Mutants of a nanobody directed at a bacterial SnoaL-like domain-containing protein

The nanobody covered a mostly helical surface of its target, a bacterial SnoaL-like domain-containing protein. A hydrophobic patch lay beside a helix face of glycine and alanine residues, with a glutamate at either end and a loop beyond. All structures and binding effects were computed rather than measured, so experiments might disagree.

Target sequence: MNEHTPAAVAAAYFEALASGDVPTAMAQLSPQVVWHQPGANRFSGEHAGVEGVGALLGGMMEASNGSFQLAVTGPAMVNGELVAVPVRFSGTNADASMDMAGVDLLTVRDGKIAAVHLFSADGAAEDAFWGRV

Starting nanobody sequence: QVQLVESGGGLVQAGGSLRLSCAASGFKIFFLDMAWFRRAPGKEREFVAAIRAITDSTFYTDSVKGRFTISRDHAKNTVSLQMNSLRPEDTAVYYCAAKLISRDPSEPYKYWGQGTRVTVSA

In silico complex, binder last:
Amino acid sequence: MNEHTPAAVAAAYFEALASGDVPTAMAQLSPQVVWHQPGANRFSGEHAGVEGVGALLGGMMEASNGSFQLAVTGPAMVNGELVAVPVRFSGTNADASMDMAGVDLLTVRDGKIAAVHLFSADGAAEDAFWGRV
Amino acid sequence: QVQLVESGGGLVQAGGSLRLSCAASGFKIFFLDMAWFRRAPGKEREFVAAIRAITDSTFYTDSVKGRFTISRDHAKNTVSLQMNSLRPEDTAVYYCAAKLISRDPSEPYKYWGQGTRVTVSA
């Protein structure tokens, strides 16, 4: 089995996240990764490079007081270099909570995650949770 | 909320070594720029060493280069300062500091420990 296939890279990424091994999860990212957050909230838009993604993830953890969680809810679905992964994510802050379905779409090139596009089932609720802009 | 607790300070003779440790809780250090500062009696707090989040790039004030080494252990969620060839002028309270990684490296450190005392005798 080639560890460089889109399916294998996605599996390594989500397995590391599930075990709380953030360094291993981040190691799956290309240095040129672009991470696309949906919606119109404080985290929305493009986050470039491993440091940009790190700042995004760290910011979300800080804003949720460490409660932000994401779990895979079904099989990864591969189409060429793209991997669509059904997820459920949740978080709690001082004022509110969110808990919804979503999809993580990963673009895998050269054995690394080159892009991530996140999809949220309830964009309005997510915007309200993070802080609408 | 990030909490930082230093340990490893003590009394040591000049030329000796100490290893300081900073245990972080409430946040993964992977996402934190972390640093050591020190304050000698009657003086302002000064920068000693830093380690950047994610990349582990390290930075040192000139007076400690070649003698001090900053490092971190992600499994233990700790940052350490190995201090070799200690001198009496290294006598100070040493503080661990942290901030969330951001695009602006000039942001001040937000989280501070209570400090650990290092005394280097002649």

Numbering was sequential along each chain, not by an antibody scheme. Initially, binder F27, F30 and F31 in CDR1 lay across target V22, P23 and M26 and the helix from G54 to E62. CDR2 met target V50 and E51, and CDR3 ran from target E51 to E62. Each mutant was made from, and compared with, the best design so far, termed the reference.

The first mutant, F27Y with F30Y and L100H, was predicted to bind worse than the reference. Binder F27 had rested against target G58, M61 and E62, binder F30 against target V22, P23 and M26, and binder L100, in CDR3, against target G58 and E62. Each replacement added polarity, which may have disturbed packing, but the mutant could not be placed reliably and was dropped.

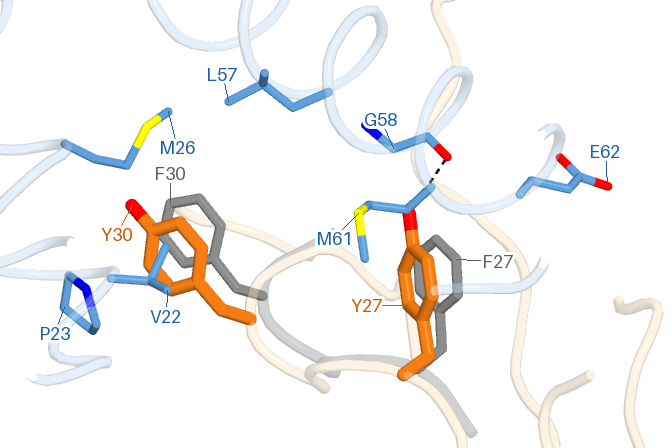
F27Y and F30Y, with old side chains gray and new ones orange, near target V22, P23, M26, M61 and E62 in blue. The close-ups each come from a single predicted structure, whose polar contacts are dashed; some don't hold up in repeat predictions, and the text doesn't count them.

L32Y with Y111R was a probable improvement in modelled binding. In CDR1, L32 had made no consistent contact, whereas Y32 lay against target E62 and hydrogen-bonded to it. In CDR3, R111 turned the former hydrogen bond to that glutamate into a salt bridge. Better pairing with the carboxylate plausibly outweighed the accompanying loss of binder F27's contacts. Both mutations were carried forward.

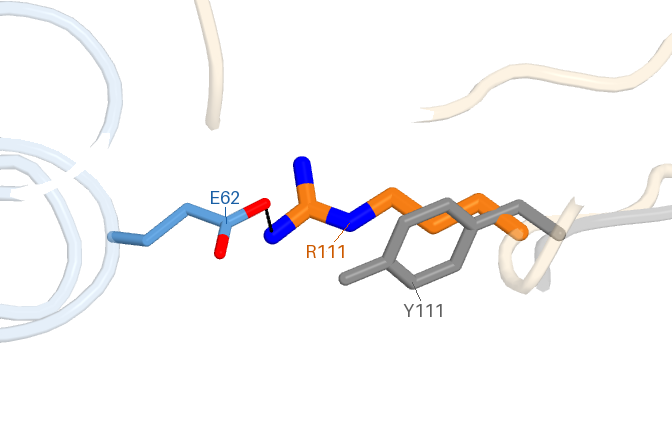
Y111R beside target E62.

What K28I did to predicted binding was improve it. This CDR1 lysine had only grazed target G20, while the isoleucine settled against target M61, a suitably nonpolar partner. Binder F31 also gained target M26, and binder L100 lost target E62. The mutant became the reference.

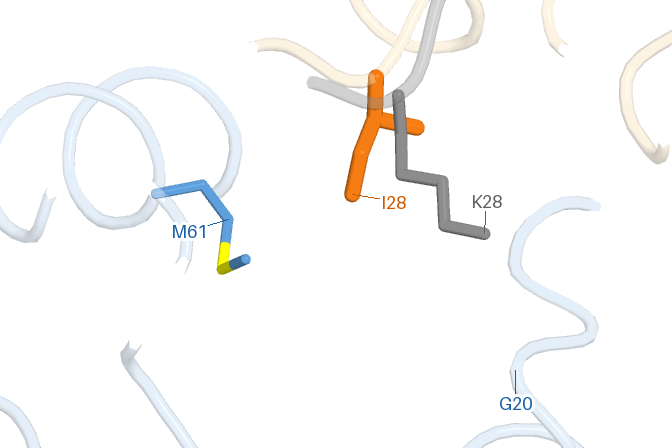
K28I with target G20 and M61.

The binder bearing F30L was expected to engage the target far less tightly than the reference. Leucine still touched target V22 and P23 but no longer reached M26. Binder F31 lost target M26 too, and framework H74 lost target P23, although binder R103 gained target E51. The broad ring apparently covered the hydrophobic patch better, and F30 was kept.

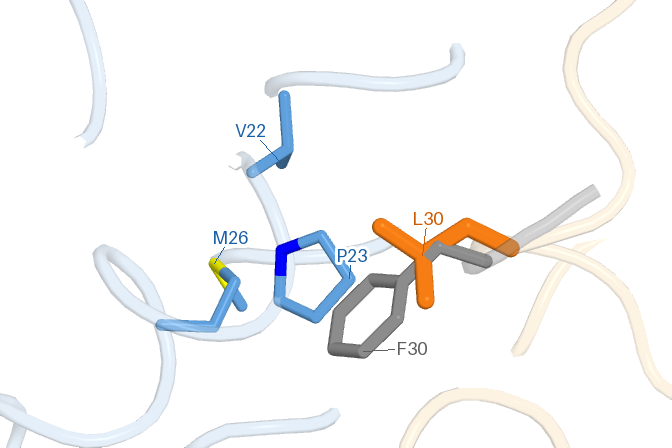
F30L with target V22, P23 and M26.

Against the reference, G26N with F31V was computed to be better. In CDR1, N26 reached the target loop at N65, where glycine had made no lasting contact. Binder V31 kept target M26 and G54 but gave up V22, L57 and G58, while binder I28 picked up target L57. The new contacts may have compensated for the missing ring, though neither mutation was tested alone. Both entered the reference.

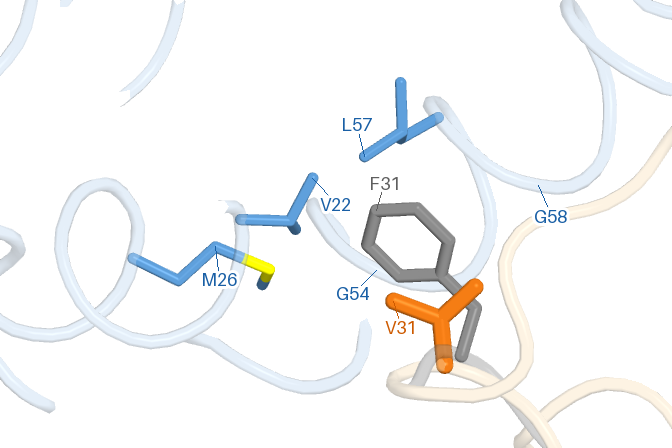
F31V with target V22, M26, G54, L57 and G58.

F30I, Y32H and L100N together were a probable large impairment of modelled binding. In the reference, binder F30 covered target P23 and M26, binder Y32 hydrogen-bonded to target E62, and binder L100 lay over target A55 and G58. No dependable arrangement emerged for the mutant, so poorer nonpolar coverage remained only a possible cause. It was set aside.

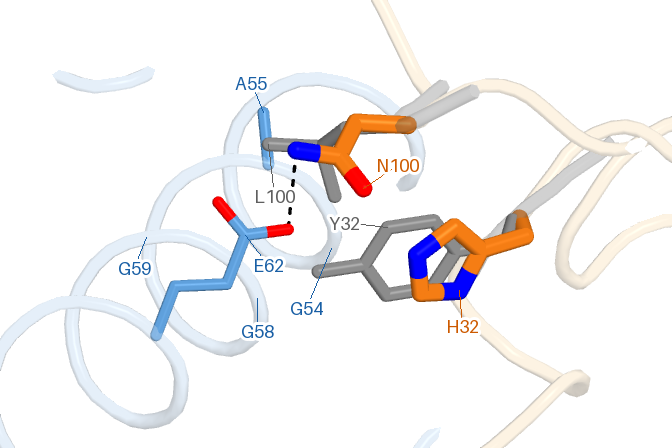
L100N and Y32H with target G54, A55, G58, G59 and E62.

The predicted effect of D33R with I101A was to reduce binding sharply. Binder position 33, in CDR1, had no stable target contact with either side chain. In CDR3, I101 had spanned target E51, G54 and A55, but alanine reached only E51. Binder N26 and I28 lost target N65 and L57, respectively, while binder I54 gained target M26. Thinner helix coverage or an indirect effect of the charge reversal could have been responsible, and neither mutation was retained.

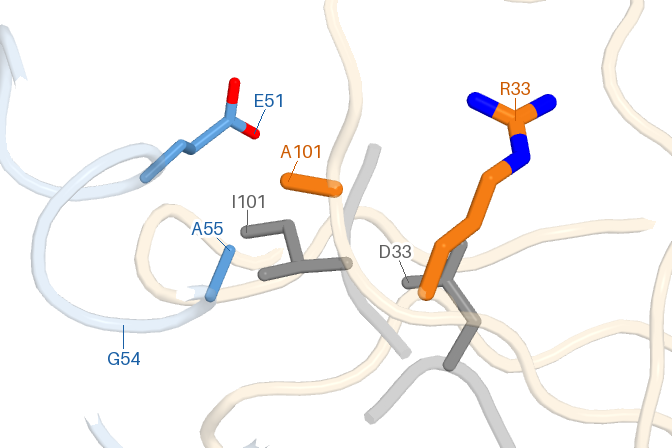
I101A and D33R with target E51, G54 and A55.

The binder bearing F30Y and V31F was predicted to engage the target about as tightly as the reference. Binder Y30 added target V22 to its contacts with P23 and M26. The restored binder F31 regained target V22, L57 and G58, while binder I28 lost target L57. Wider contact thus brought no clear benefit, perhaps because opposing effects cancelled, and the reference stood.

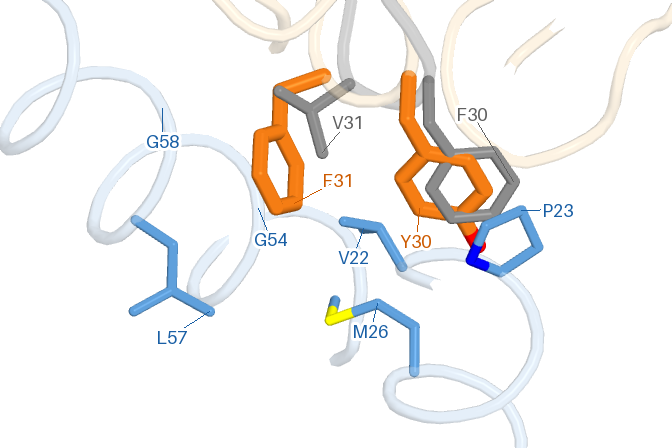
V31F and F30Y with target V22, P23, M26, G54, L57 and G58.

N26G with I54F was computed to bind worse than the reference. Binder G26 gave up target N65 and merely brushed G66. In CDR2, I54 had touched target V50, and the phenylalanine extended to target M26, E51 and G54 as well. Binder I101 lost target G54, and binder I28 lost target L57. The ring may have crowded its neighbours, but its effect was not isolated, and the mutant was dropped.

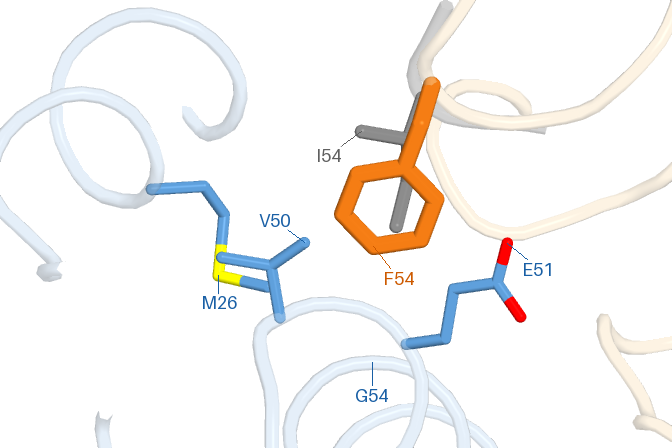
I54F with target M26, V50, E51 and G54.

N26G, V31F and I101V together were a probable improvement in predicted binding. Binder G26 exchanged contact with target N65 for a hydrogen bond between its backbone and that of target G66. Binder F31 again spread over target V22, L57 and G58 as binder I28 withdrew from L57, and binder V101 retained target E51, G54 and A55. This became the reference. Because two of its mutations were reversions, it differed from the earlier, lower-ranked K28I reference only by I101V, suggesting that valine fitted the helix better despite having the same partners.

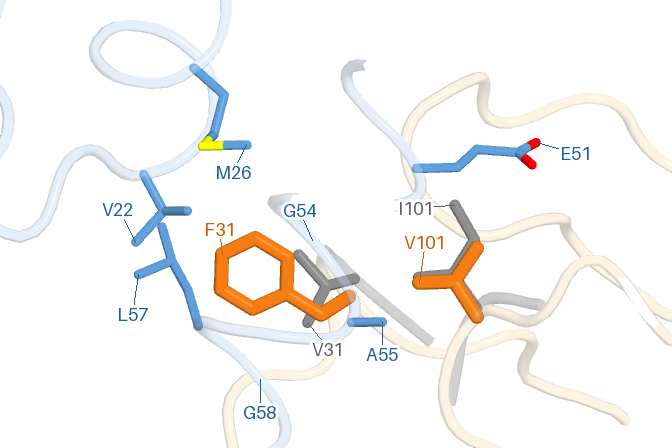
V31F and I101V with target V22, M26, E51, G54, A55, L57 and G58.

What V101L did to expected binding was reduce it greatly. Leucine met the same target residues, E51, G54 and A55, but CDR1 lost the backbone bond to target G66, the I28 contact with target M61 and the F31 contact with target M26. Binder L100 gained target E62. The longer, differently branched side chain may have shifted the nanobody on the helix. V101 stayed.

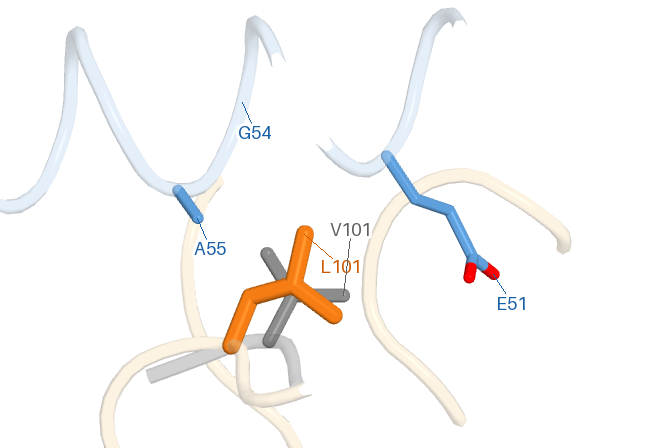
V101L with target E51, G54 and A55.

The binder bearing Y32V and I54L was predicted to hold the target far less tightly than the reference. In that reference, binder Y32 only skimmed target G58 and E62, while binder I54 sat against target V50 and E51. The mutant's position was too uncertain for contacts to explain the loss, and it was not carried forward.

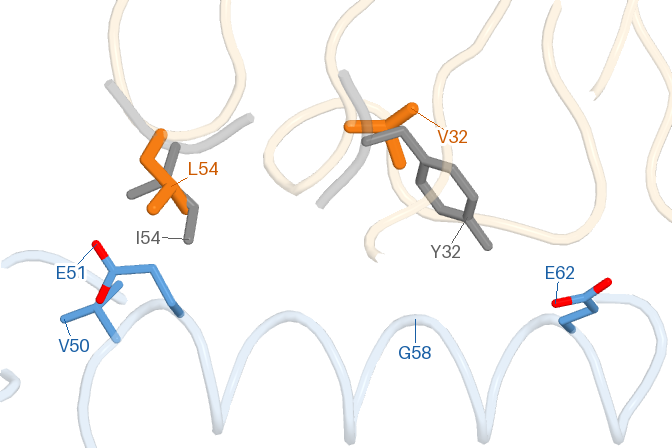
I54L and Y32V with target V50, E51, G58 and E62.

Compared with the reference, Y32F with I54V was computed to be far worse. Binder F32 leaned on target E62 but had no hydroxyl to offer it, and the shorter binder V54 kept target V50 while losing E51. These modest changes did not fully account for so large a drop, which could not be assigned to either mutation. The reference was unchanged.

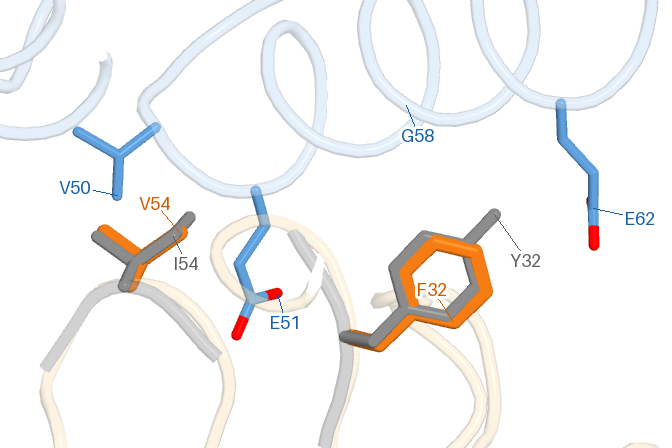
I54V and Y32F with target V50, E51, G58 and E62.

L100I with R111G was a probable severe impairment of modelled binding. Binder I100 kept leucine's contacts with target A55 and G58, whereas binder G111 lost the salt bridge to target E62 and made no lasting contact in its place. The missing charge pair was the most visible explanation, although altered CDR3 shape or flexibility could have contributed. Neither mutation was kept.

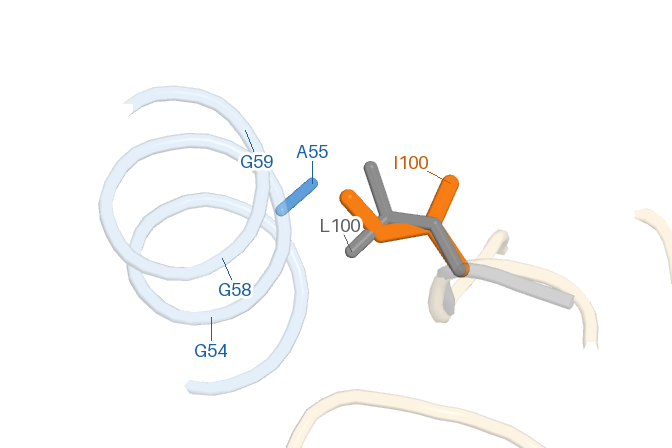
L100I with target G54, A55, G58 and G59.

The effect of G26T was to reduce predicted binding substantially. The backbone hydrogen bond to target G66 disappeared, leaving threonine in only glancing contact with target M61, N65 and G66. A β-branched residue may have resisted a loop shape open to glycine and asparagine, both of which had served in references. G26 was retained.

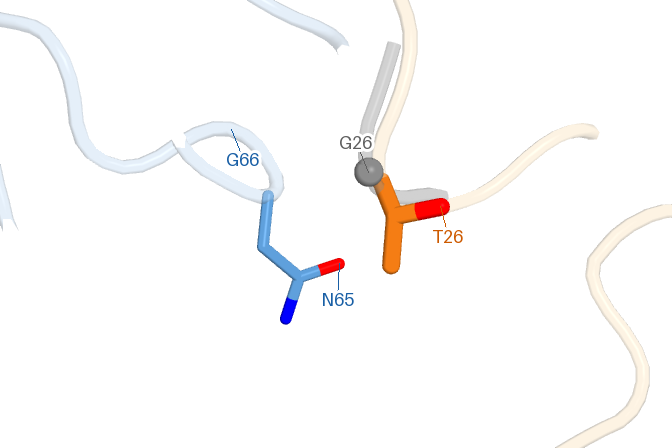
G26T with target N65 and G66.

The best design overall was the tenth mutant, which differed from the start by K28I, L32Y, I101V and Y111R. It was predicted to bind far better than the start, and its interface was modelled with confidence.

Final nanobody sequence: QVQLVESGGGLVQAGGSLRLSCAASGFIIFFYDMAWFRRAPGKEREFVAAIRAITDSTFYTDSVKGRFTISRDHAKNTVSLQMNSLRPEDTAVYYCAAKLVSRDPSEPYKRWGQGTRVTVSA

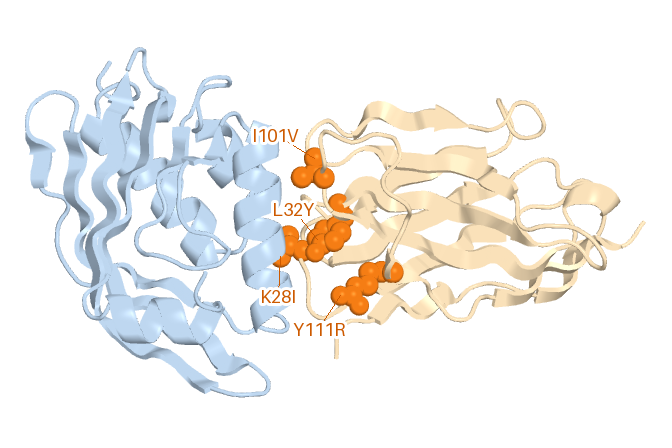
The final complex, with the target pale blue, the binder pale orange and side chains that differ from the start as orange spheres.

Taken together, the predictions favored closely fitted nonpolar side chains bordered by polar contacts. On the hydrophobic patch, they favored binder F30 over target V22, P23 and M26, and binder I28 against target V22 and M61, while binder position 31 accepted phenylalanine or valine, depending on context. Along the helix, they favored a compact valine at binder position 101 over target E51, G54 and A55, alongside binder L100 and I54, whose replacements were tested only in combinations. Near target E62 they favored binder Y32 and R111 as a pair, with arginine supplying a salt bridge. At the edges, binder G26, V2 and R103 hydrogen-bonded to target G66, N65 and A48, respectively. The clearest things to avoid in the binder were leucine at 30 or 101 and threonine at 26. Less directly, the predictions argued against polar residues at 100, alanine at 101, replacing Y32 or I54, and removing the positive charge at 111.